User: The target is a bacterial toxin of the TenpIN family, from a type III toxin-antitoxin system.

Target sequence: MAKIKLHQLTQDFYDEHSHLTEIADKNSNGNLEDKGRGYGVLMIQIKGYQFAIPLRSKMKHKENFPTKVYTQHNKQYRKGLDYTKAIIITDPRFVSHRSFKIPQDEFLKIVNSENRIIQSFEKYVNRYVQAYNTGDENILRRYQFSTLQNYHTELGCVSITNYSEQQTS

Starting binder: GYVRVAFIINGLGILQDEDGRIYLAVEDEEKGLELRPVPESLRARAEALMELYAADPAANKDAAFDEALDILDDVDEEEDDDD

All structures and effects discussed here are predictions, with no binding measurements behind them.

What happens if the binder's Ile8 is mutated to Leu?

Expert: The variant is predicted to bind more tightly and becomes the parent sequence. Neither residue makes lasting contact with the target from this spot in the first strand, so the contacts leave the gain unexplained.

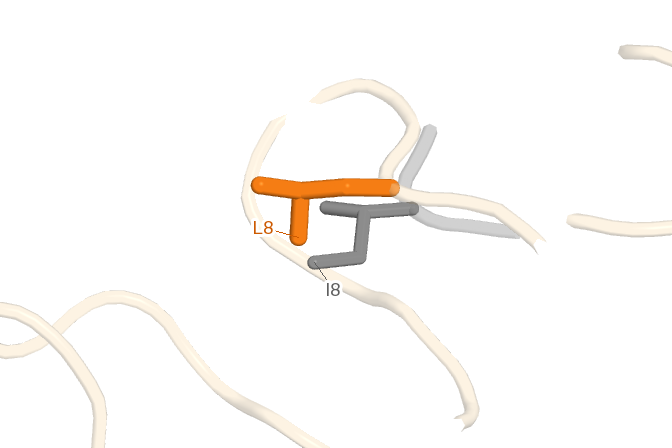
Ile8 to Leu, with no target residue near enough to draw; close-ups show the old side chain in gray, the new in orange and target residues in blue. Throughout, dashed lines are the polar contacts of just the one model drawn; the description keeps to bonds found in a majority of the models.

User: And Phe65 to Ser?

Expert: The modelled interaction gets much weaker. From the binder's second helix, Phe65 rests against the target's Pro66, Lys68, Val69 and Lys109. Small, polar serine probably cannot cover this patch, and no reliable complex emerges.

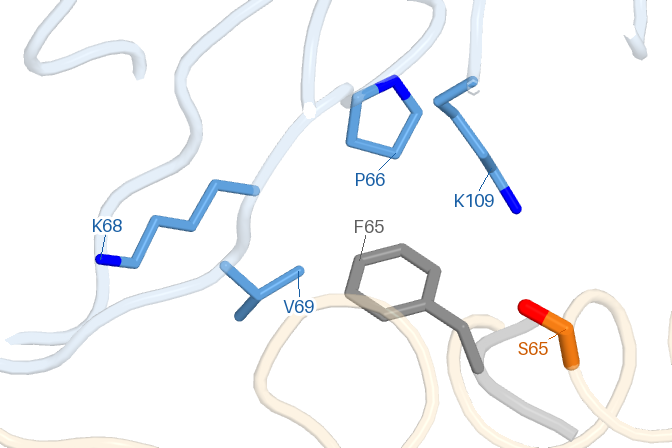
Phe65 to Ser beside target Pro66, Lys68, Val69 and Lys109.

User: What about Glu34 to Gln with Leu69 to Gln?

Expert: That pair is predicted to be strongly deleterious, leaving the binder's placement uncertain. In the parent, Glu34 on the fourth strand hydrogen bonds to target Thr71, while Leu69 on the second helix nestles against target Pro66, Val69 and Arg78. A polar amide may suit that largely nonpolar contact poorly, but either mutation could contribute.

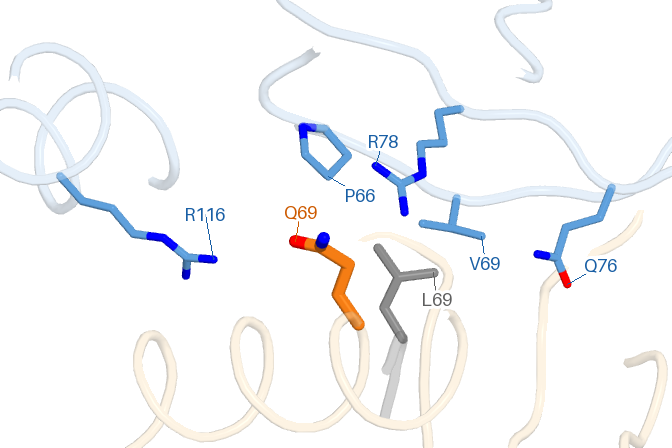
Leu69 to Gln near target Pro66, Val69 and Arg78.

User: How does Leu69 to Phe fare?

Expert: It comes out far behind in the prediction, with no dependable binding mode. Being hydrophobic is evidently not enough: the ring may be too bulky for leucine's space beside target Pro66, Val69 and Arg78.

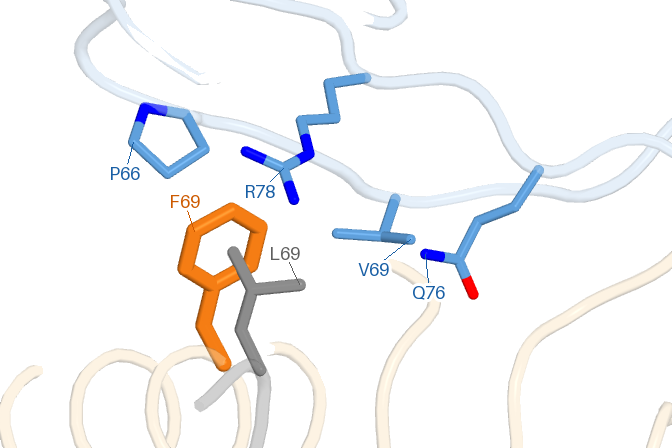
Leu69 to Phe with target Pro66, Val69, Gln76 and Arg78.

User: Suppose we combine Gly11 to Thr, Glu34 to Ser and Leu69 to Gln?

Expert: Predicted binding is much weaker, and the complex is poorly defined. Gly11, in a binder loop, only grazes target Lys68 and Val69, where a side chain might crowd them. Glu34's hydrogen bond and Leu69's packing are also at stake, so no single cause stands out.

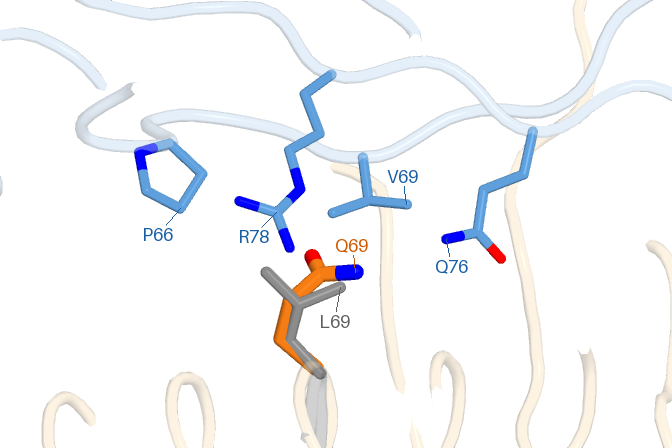
Leu69 to Gln, overlaid on the parent's pose near target Pro66, Val69 and Arg78.

User: What do Phe65 to Val and Glu77 to Gly do together?

Expert: The variant falls far behind, with no convincing arrangement in the prediction. Glu77, on the second helix, only brushes target Lys62. Losing Phe65's broad packing to a short valine seems the likelier cause, though glycine can also loosen a helix.

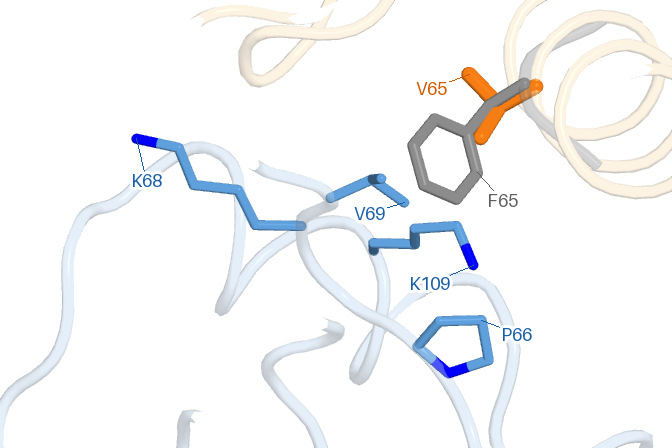
Phe65 to Val, overlaid on the parent's pose by target Pro66, Lys68, Val69 and Lys109.

User: And Phe65 to Met alone?

Expert: This is predicted to bind far more weakly, without a trustworthy pose. Methionine is large and hydrophobic but flexible, which suggests that the patch around target Pro66 and Val69 prefers a flat, rigid ring.

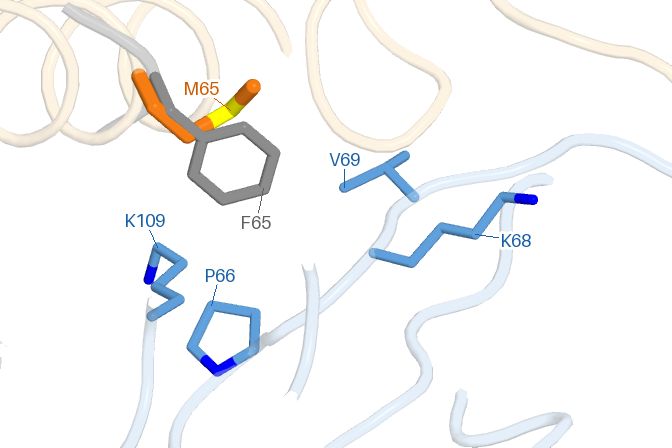
Phe65 to Met among target Pro66, Lys68, Val69 and Lys109.

User: What is the effect of Val26 to His with Glu27 to Gln?

Expert: The modelled interaction weakens sharply, and its geometry becomes uncertain. Both positions lie in the binder's third strand. Val26 sits against target Val69, Tyr70 and Thr71, while Glu27 forms a salt bridge with target Lys68 and backbone hydrogen bonds with Thr71. Histidine's polar ring may fit poorly, and glutamine lacks the charge; their effects cannot be separated.

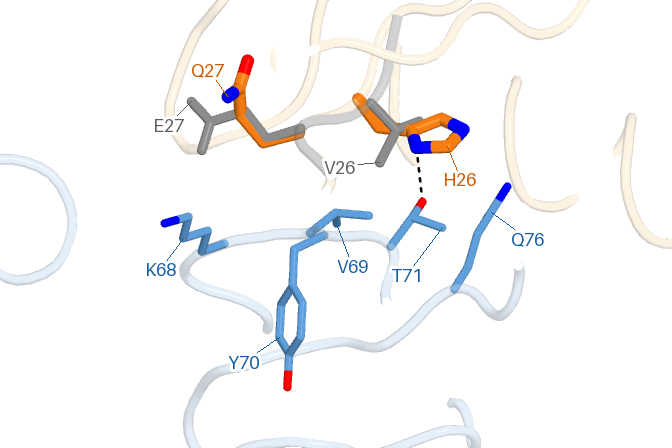
Val26 to His and Glu27 to Gln facing target Lys68, Val69, Tyr70 and Thr71.

User: How about Lys61 to Ala, Asp62 to Asn and Leu69 to Val?

Expert: The set is predicted to be roughly neutral, so the parent sequence stays. Along the second helix, position 61 makes no lasting target contact either way. Asn62 hydrogen bonds to target Lys109, which Asp62 only skimmed, while the binder's Val69 keeps target Pro66 but lets go of target Val69 and Arg78. The binder's Arg36 also gains a hydrogen bond to target Gln76. Gains and losses may cancel.

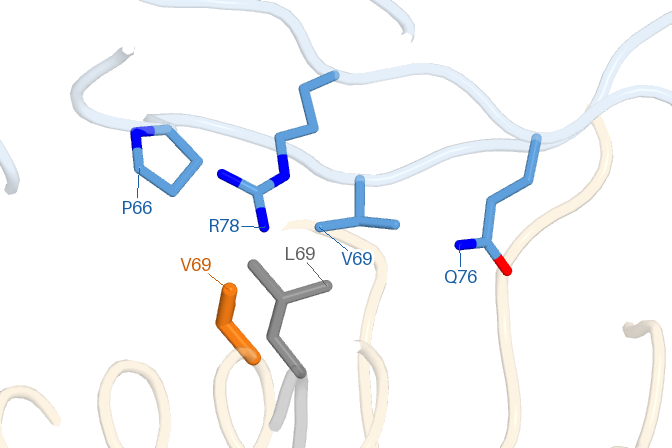
Leu69 to Val near target Pro66, Val69, Gln76 and Arg78.

User: What follows from Glu29 to His plus Phe65 to Asp?

Expert: Much weaker binding is predicted. In the loop after the third strand, His29 retains glutamate's contacts with target Tyr70 and Thr71 but loses the hydrogen bond to Gln72. Asp65 forms a salt bridge with target Lys109, apparently a poor trade for the ring's packing, although both mutations may matter.

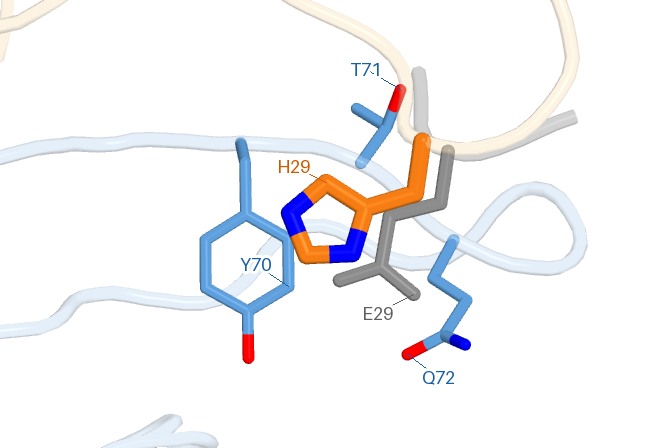
Glu29 to His alongside target Tyr70, Thr71 and Gln72.

User: And Glu27 to Ser with Asp73 to Ser?

Expert: The modelled interaction gets weaker. Ser27 keeps the backbone bonds to target Thr71 and touches Tyr70, but the salt bridge to Lys68 goes. On the second helix, Ser73 hardly reaches target Lys62 and Arg78, both salt-bridge partners of Asp73. Removing acids opposite these basic residues plausibly explains the drop.

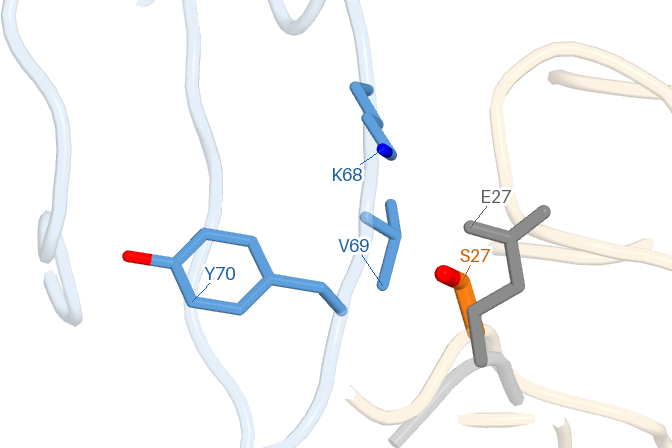
Glu27 to Ser near target Lys68, Val69 and Tyr70.

User: What does Phe65 to Arg do?

Expert: It is predicted to be highly deleterious, and no clear binding mode remains. Arginine replaces the ring with a positive charge near target Lys68 and Lys109, probably adding repulsion to lost packing.

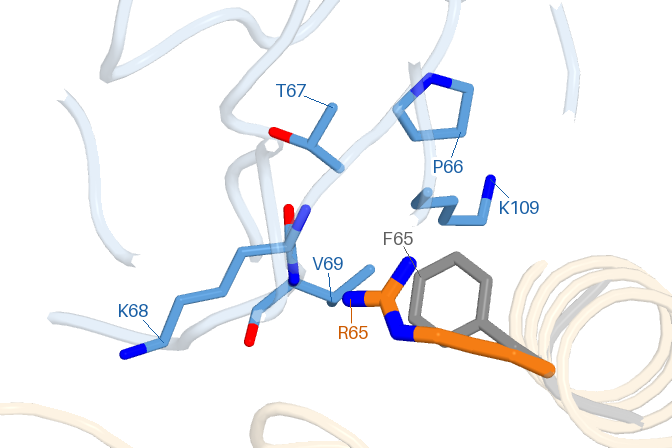
Phe65 to Arg, overlaid on the parent's pose beside target Pro66, Lys68, Val69 and Lys109.

User: Then Glu27 to Asp together with Phe65 to Leu?

Expert: They come out far behind in the prediction, without a reliable placement. Aspartate keeps the charge but may be too short to reach target Lys68, and leucine lacks the flat face that Phe65 lays on the target. Neither is examined alone.

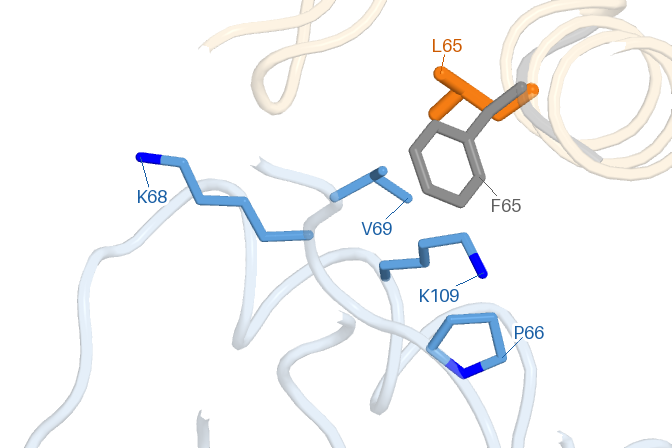
Phe65 to Leu, overlaid on the parent's pose at target Pro66, Lys68, Val69 and Lys109.

User: How do Asn10 to Trp and Phe65 to Asp compare with the parent?

Expert: Predicted binding drops steeply, and the pose is uncertain. From its loop, Asn10 hydrogen bonds to the backbone of target Thr67 and Val69 and lies against Asp105. Tryptophan may be too large there, but losing Phe65 could be enough by itself.

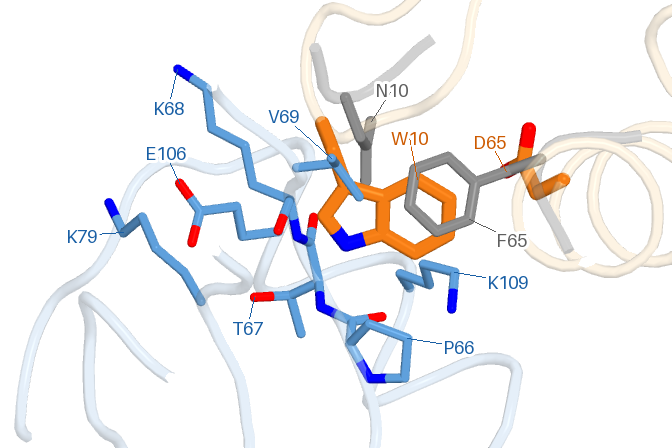
Asn10 to Trp and Phe65 to Asp, overlaid on the parent's pose near target Pro66, Thr67, Val69 and Lys109.

User: What about Val26 to Ile with Leu69 to Val?

Expert: This variant is predicted to bind more tightly, and both mutations enter the parent sequence. Ile26 keeps valine's packing on target Val69, Tyr70 and Thr71 and also reaches Gln76. The binder's Val69 again touches only target Pro66. Elsewhere, the binder's Arg36 and Asp62 gain hydrogen bonds to target Gln76 and Lys109, respectively, while Glu34 trades its bond to target Thr71 for packing. Isoleucine's extra carbon may fill the site better, but its contribution is not isolated.

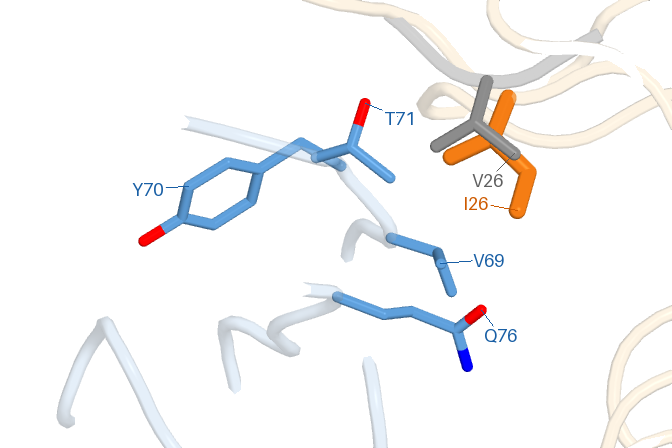
Val26 to Ile against target Val69, Tyr70, Thr71 and Gln76.

User: And Leu15 to Ala, Glu34 to Ala and Glu77 to Asp?

Expert: The combination is predicted to be beneficial and becomes the parent sequence. Position 15, in the second strand, has no lasting target contact before or after. Ala34 largely withdraws from target Thr71, and Asp77 forms a salt bridge with target Lys62 that Glu77 lacked in the parent. The binder's Glu29 gains contacts with target Tyr70 and Thr71, and Glu30 with Gln72. A shorter residue 34 may let that loop settle closer, though the credit could lie with any of the mutations.

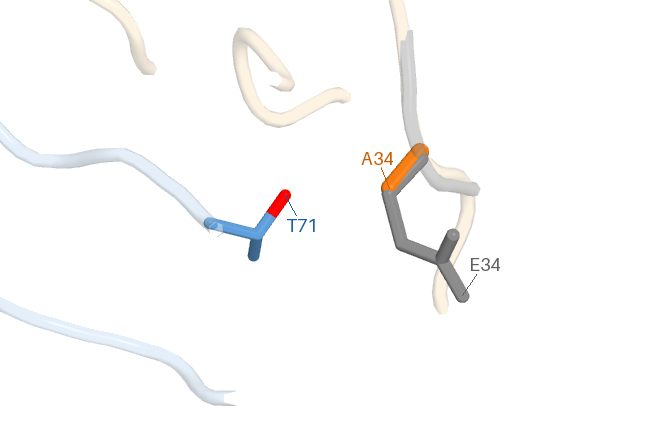
Glu34 to Ala next to target Thr71.

User: What happens with Ile26 to Tyr?

Expert: The modelled interaction becomes much weaker, so Ile26 stays. Tyrosine keeps target Thr71 but loses Val69 and Tyr70. The binder's Asp28 and Glu29 also lose their respective hydrogen bonds to target Thr71 and Gln72, suggesting that the bulky ring displaces the neighbouring loop.

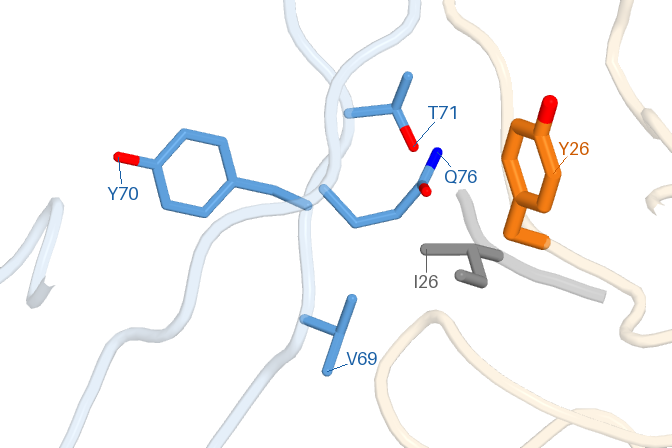
Ile26 to Tyr by target Val69, Tyr70, Thr71 and Gln76.

User: Which design is best overall, and what does this target want?

Expert: The best carries Ile8 to Leu, Leu15 to Ala, Val26 to Ile, Glu34 to Ala, Leu69 to Val and Glu77 to Asp. It comes out far ahead of the start in the prediction, with a confidently modelled interface.

Final binder: GYVRVAFLINGLGIAQDEDGRIYLAIEDEEKGLALRPVPESLRARAEALMELYAADPAANKDAAFDEAVDILDDVDDEEDDDD

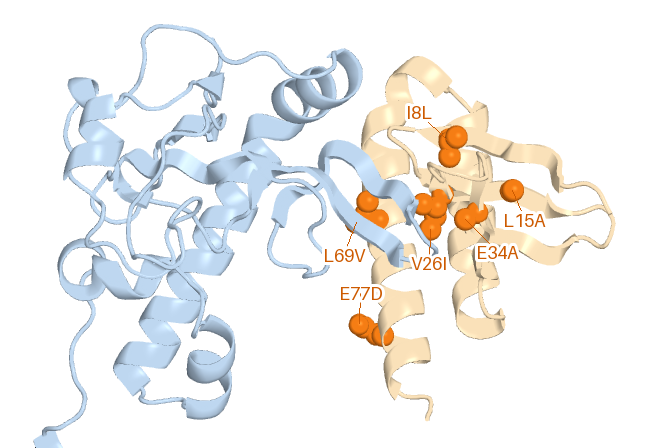
The final complex, with the target pale blue, the binder pale orange and side chains that differ from the start as orange spheres.

The predictions favor a binder that follows the target's strand from Thr67 to Gln72. The binder's Asn10, Glu27 and Glu29 supply backbone hydrogen bonds there, and position 26 suits a branched aliphatic side chain such as isoleucine.

On the second helix, they favor keeping Phe65 against target Pro66, Val69 and Lys109, since every variant replacing it falls far behind. Binder position 69 accommodates leucine or valine.

Around this core, the predictions favor acids facing the target's basic residues: Glu27 opposite Lys68, Asp62 and Asp66 opposite Lys109, Asp66 also opposite Arg116, Asp73 opposite Arg78, and Asp77 opposite Lys62. They argue against tyrosine at binder position 26, phenylalanine at 69 and removing the charges at 27 and 73 together. Less firmly, because other mutations accompany them, they also disfavor histidine at 26 and glutamine at 69.